Target, a GIY-YIG nuclease family protein from Bacteroidota: MFFVYILFSEKFDKYYVGQTNDFTDRLKRHNDGYDGFTKPYRPWIKALVLEKQTRAEAMELERKLKNLSKQRLIAFISKYRVE

Starting design, a 94-residue minibinder: SVAILFALQAAGASQKEIVKALIKQNEKFEKKLKSPKNKKKHKKLLKKLKKGGMSFDELKKLMEEIFNVLASELLGDPEFQEFTDFLMQYFSDQ

The site centres on a target loop carrying F37, P40 and Y41, with F12, K14 and Y16 nearby. The binder meets it with helices 4 and 5, the loop between them and its C-terminal tail. All structures and outcomes here are computed predictions, and none is an experimental measurement. Each mutant is built on, and compared with, the best design so far, called the incumbent.

## Mutant 1: N68Q

What does N68Q do in binder helix 4?

Prediction: Predicted binding is unchanged, and the starting design remains the incumbent. N68 only grazes target G36, and the longer glutamine finds no lasting partner, so little is lost or gained.

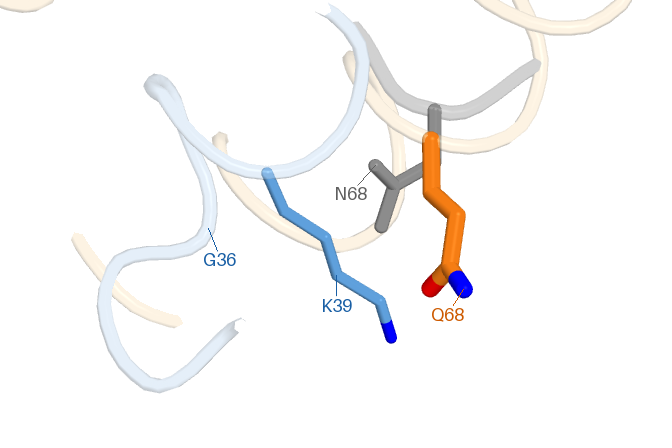
N68Q beside target G36 and K39, with the old side chain gray, the new one orange and target residues blue. Here and below, any dashes link polar atoms that lie close in one sampled model; the text follows the consensus of the predictions, so the two can differ.

## Mutant 2: S92Y

How does the binder fare with S92Y in its tail?

Prediction: It is predicted to bind about as well, and the edit is dropped. Serine hydrogen-bonds to target K66, whereas tyrosine lies against target D35 and F37 and hydrogen-bonds to the backbone of G36 and F37. Binder Q81 gains contacts while K60 and M88 lose some, so the exchanges may cancel.

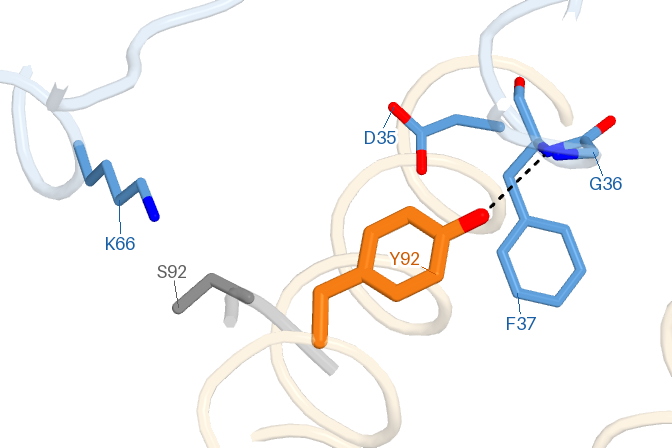
S92Y with target D35, G36, F37 and K66.

## Mutant 3: E64K

What follows from reversing a charge in helix 4 with E64K?

Prediction: Modelled binding stays level, and E64 is retained. Either side chain rests against target F37, although binder K60 loses its contact with that ring in the mutant. The hydrocarbon stem that glutamate and lysine share may matter more here than charge.

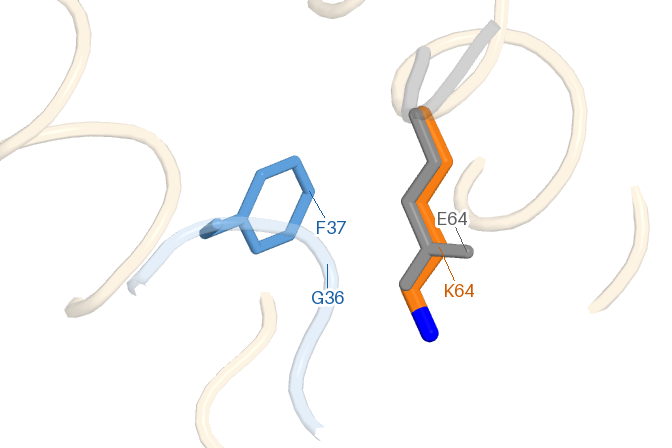
E64K near target G36 and F37.

## Mutant 4: T84D

What happens when T84D puts an acid in helix 5?

Prediction: Predicted binding is greatly reduced, so the incumbent stands. T84 sits against target K14 and Y41 and hydrogen-bonds to Y41. The mutant cannot be placed reliably, leaving its contacts unknown. A plausible cause is the cost of taking a charged aspartate out of water and into a snug site.

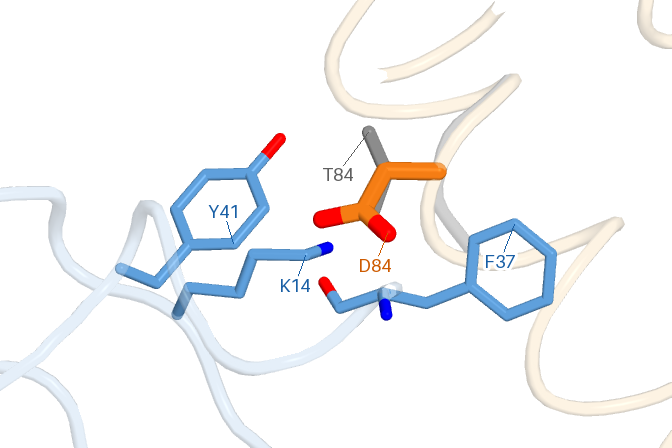
T84D laid onto the incumbent's pose, with target K14, F37 and Y41.

## Mutant 5: Q15R and F67V

What is the joint effect of Q15R in helix 2 and F67V in helix 4?

Prediction: The pair leaves predicted binding much the same and is not kept. Binder position 15 has no stable contact in either form. The smaller V67 keeps target F37 but gives up P40. Binder M63 now reaches target F37 and binder Q81 meets target Y41, perhaps compensating, while binder E64 nears the like charge of target D35.

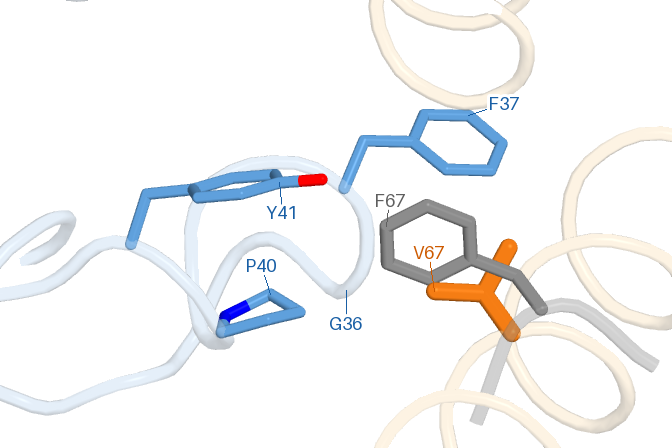
F67V with target G36, F37, P40 and Y41.

## Mutant 6: D85T

Does removing a helix 5 charge with D85T make a difference?

Prediction: No appreciable change in binding is predicted, and D85 stays. Its salt bridge to target K14 becomes a hydrogen bond from threonine, which suggests that a neutral polar partner is enough for this lysine.

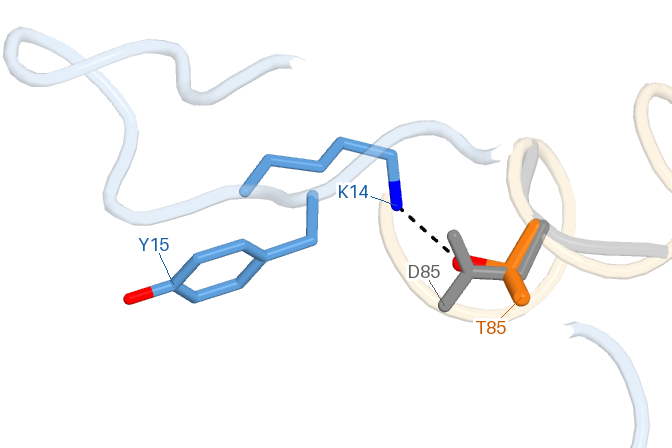
D85T beside target K14 and Y15.

## Mutant 7: L75M and D85A

What comes of pairing L75M, in the loop after helix 4, with D85A in helix 5?

Prediction: This mutant is predicted to bind worse and is set aside. In the incumbent, L75 nestles among target F12, P40 and Y41, and D85 pairs with target K14. The mutant's placement is uncertain. Methionine may fit less well than leucine, and alanine has no polar group to offer the lysine, but the effects cannot be separated.

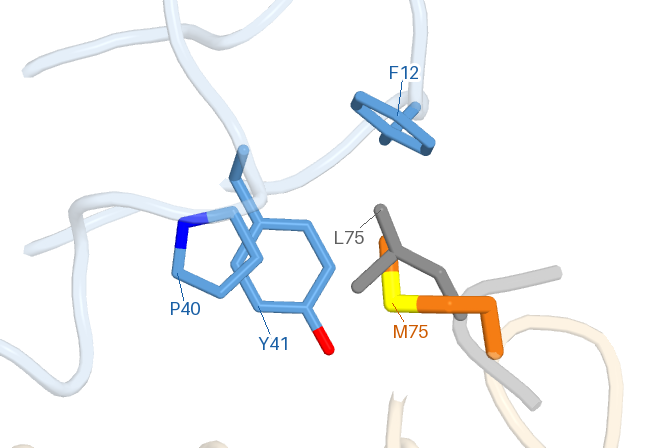
L75M with target F12, P40 and Y41.

## Mutant 8: K60R

How does K60R, one basic residue for another in helix 4, turn out?

Prediction: Expected binding is about the same, so K60 remains. Lysine leans on target F37, which arginine only brushes. Binder Q81 gains contacts with target F12, K14 and Y41, possibly offsetting those lost between binder M88 and target Y41 and between binder S92 and target K66.

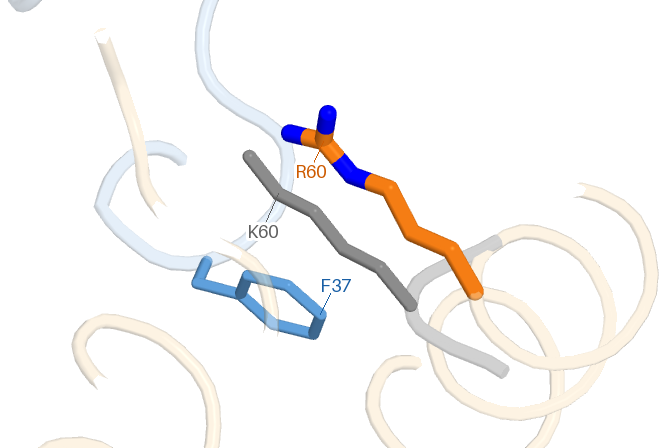
K60R next to target F37.

## Mutant 9: Q9K and F67V

What happens when Q9K in helix 1 accompanies F67V in helix 4?

Prediction: Predicted binding is improved, and both edits pass into the new incumbent. Q9 has no lasting contact, but the longer K9 hydrogen-bonds to target N67. Binder V67 again keeps target F37 and loses P40, with the same shifts at binder M63, E64 and Q81 as in mutant 5. That comparison points toward the lysine, though neither edit is tested alone.

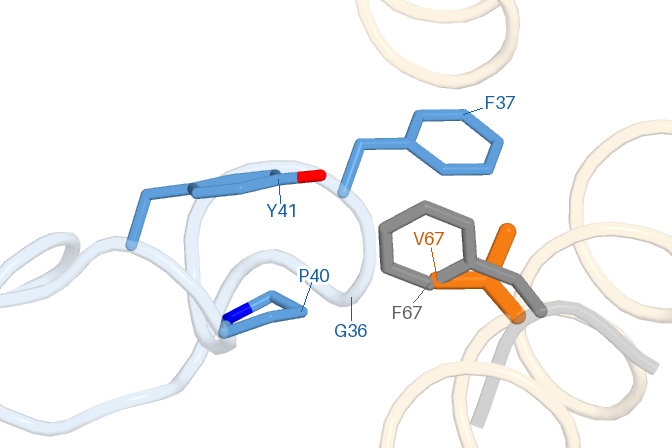
F67V among target G36, F37, P40 and Y41.

## Mutant 10: G76K

What does G76K do in the loop between helices 4 and 5?

Prediction: Binding is predicted to hold steady, and the edit is not carried forward. Glycine makes no persistent contact, while lysine lies against target F12. Binder T84 gains a hydrogen bond to target K14, and binder M88 loses target Y41. An added contact need not bring a net benefit.

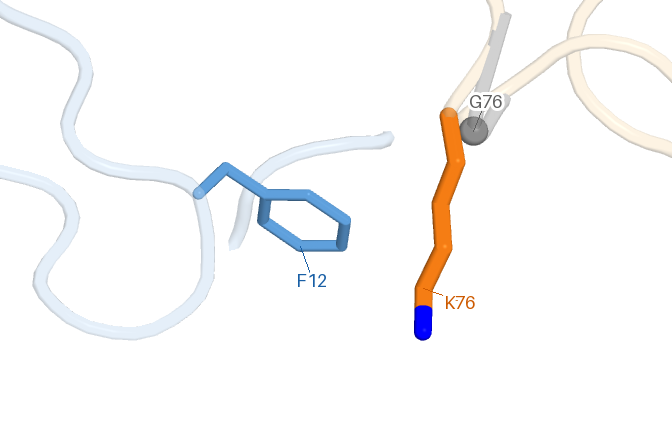
G76K beside target F12.

## Mutant 11: G53D and L87A

How does the design respond to G53D in a loop together with L87A in helix 5?

Prediction: Predicted binding is reduced, and neither edit is kept. Binder position 53 has no steady contact before or after. A87 still touches target F37, as leucine does, but offers less nonpolar surface. New hydrogen bonds from binder N68 and T84 appear, while binder Q81 loses target Y41. Thinner packing could explain the decline, but so could losing a flexible glycine.

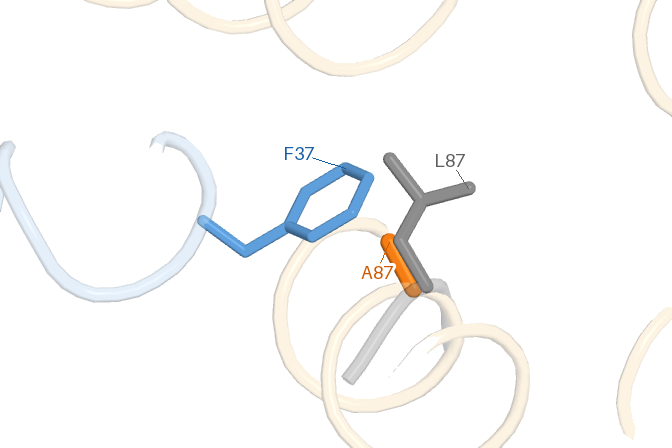
L87A next to target F37.

## Mutant 12: Q89W

What is the effect of Q89W in helix 5?

Prediction: The mutant is predicted to bind worse, so Q89 stays. Glutamine just skims target K66, whereas tryptophan settles against it. The contacts do not explain the loss.

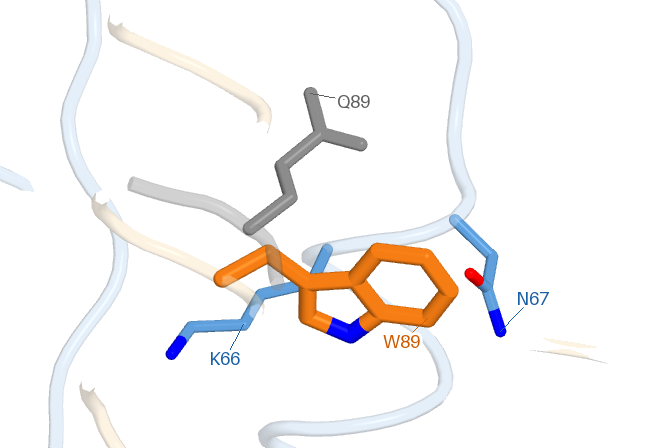
Q89W with target K66 and N67.

## Mutant 13: L87E

What if L87E alone is made in helix 5?

Prediction: Predicted binding falls sharply, and the incumbent is retained. L87 lies against target F37, and no dependable bound arrangement emerges with glutamate. A carboxylate is probably a poor replacement for hydrocarbon beside that ring, a reading consistent with mutant 11.

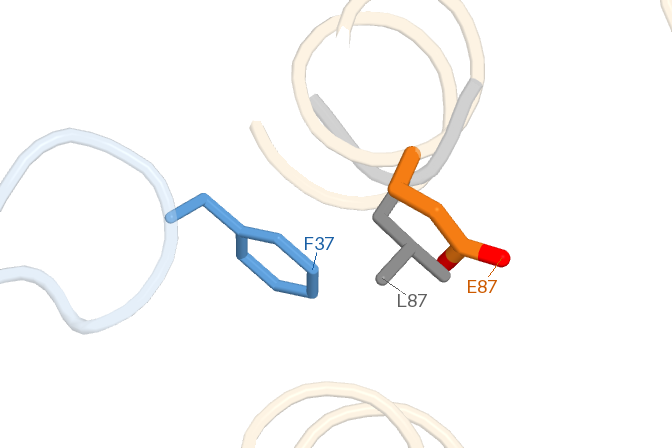
L87E beside target F37.

## Mutant 14: T84W

How does the large aromatic of T84W fare in helix 5?

Prediction: It is predicted to bind far worse and is discarded. Threonine's hydrogen bond to target Y41 gives way to one with the F37 backbone, and tryptophan spreads over target F37, P40 and Y41. Binder K60, M88 and S92 gain contacts, but binder M63, A71 and L75 lose target F37, P40 and F12, respectively. The bulk seems to shift the interface. Taken with T84D, this suggests that the position needs a small, uncharged residue.

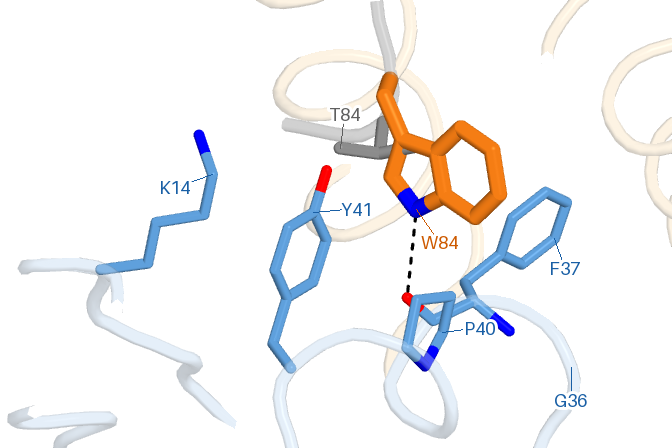
T84W with target K14, G36, F37, P40 and Y41.

## Mutant 15: N68Q and G76K

What do N68Q in helix 4 and G76K in the following loop do together?

Prediction: Predicted binding is unchanged, as with each edit alone, and both are dropped. Either amide at position 68 only grazes target K39, while binder K76 again reaches target F12. Binder T84 and M88 pick up contacts with target K14, without evident benefit.

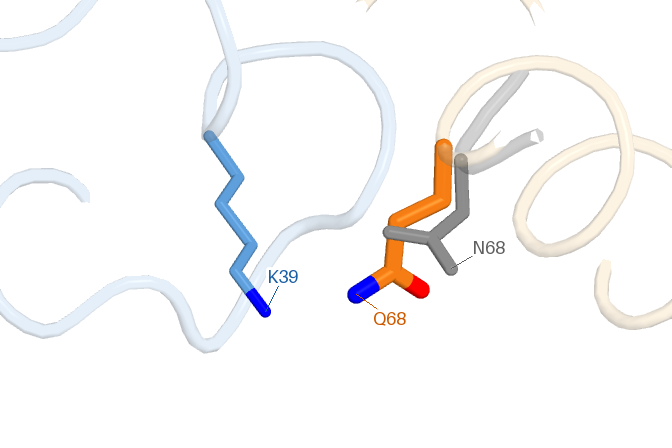
N68Q near target K39.

## Mutant 16: L75F

What results from L75F in the loop after helix 4?

Prediction: A large reduction in binding is predicted, so leucine stays. L75 fits among target F12, P40 and Y41, while the mutant has no trustworthy pose. Phenylalanine is also nonpolar, so its size or rigid shape is the likelier problem. A preference for leucine's shape would fit mutant 7 too.

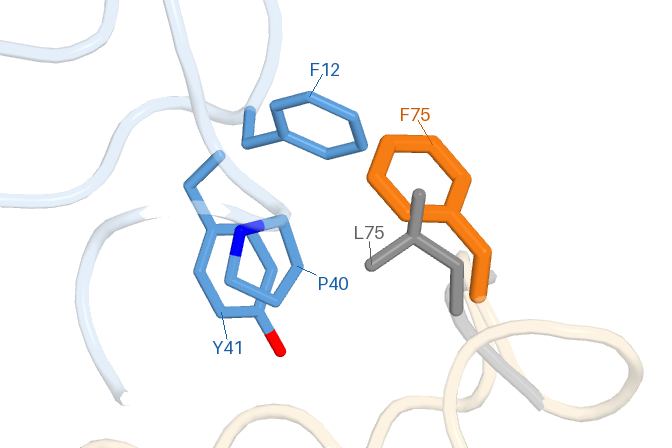
L75F laid onto the incumbent's pose, with target F12, P40 and Y41.

## Mutant 17: E82A

What does E82A do in helix 5?

Prediction: The mutant is predicted to bind far better and becomes the incumbent. Neither residue makes steady contact with the target, so the effect appears indirect. Binder M88 gains contact with target K14, and the backbone of binder D93 hydrogen-bonds to target E62. Alanine may steady the helix or ease repulsion from binder D85, but the contacts do not establish the cause.

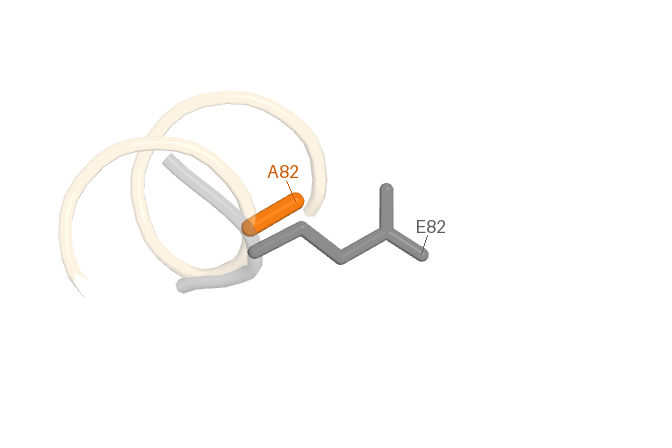
E82A, with no target residue close enough to be drawn.

## The final design

The best design overall is mutant 17, which carries Q9K, F67V and E82A: SVAILFALKAAGASQKEIVKALIKQNEKFEKKLKSPKNKKKHKKLLKKLKKGGMSFDELKKLMEEIVNVLASELLGDPEFQAFTDFLMQYFSDQ

It is predicted to bind far better than the starting design, and its interface is modelled with confidence.

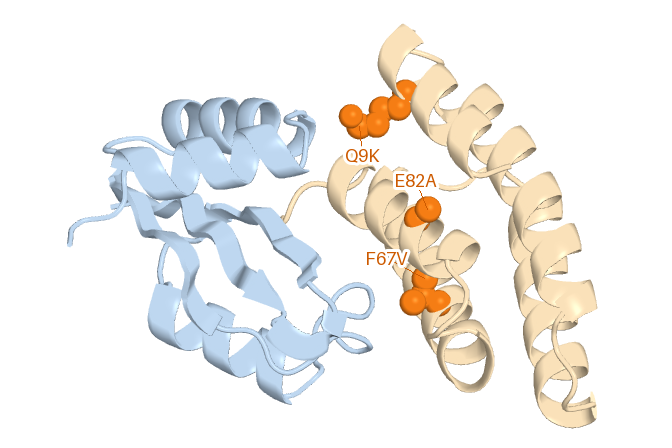
The final complex, with the target pale blue, the binder pale orange and side chains that differ from the start as orange spheres.

## What does this target want from a binder?

The predictions favor a close, largely nonpolar fit around target F37, P40 and Y41. Binder M63, V67, L87 and F91 gather around target F37, binder L75 lies among target F12, P40 and Y41, and binder M88 spans the target's loop and its strand residues K14 and Y16. Leucine is favored at binder positions 75 and 87, and the small, hydrogen-bonding threonine at 84. M63, M88 and F91 are never edited, so their roles rest on contacts alone.

Around this core, the predictions favor alanine at binder position 82 and lysine at 9 together with valine at 67. Either aspartate or threonine at 85 serves target K14. Binder D93, also untested, forms a salt bridge with target R26. Binder positions 60, 64, 68, 76 and 92 tolerate the edits tried.

The predictions argue most strongly against an acid at binder position 84 or 87 and a bulky aromatic at 75 or 84. They also disfavor tryptophan at 89, L75M with D85A, and G53D with L87A.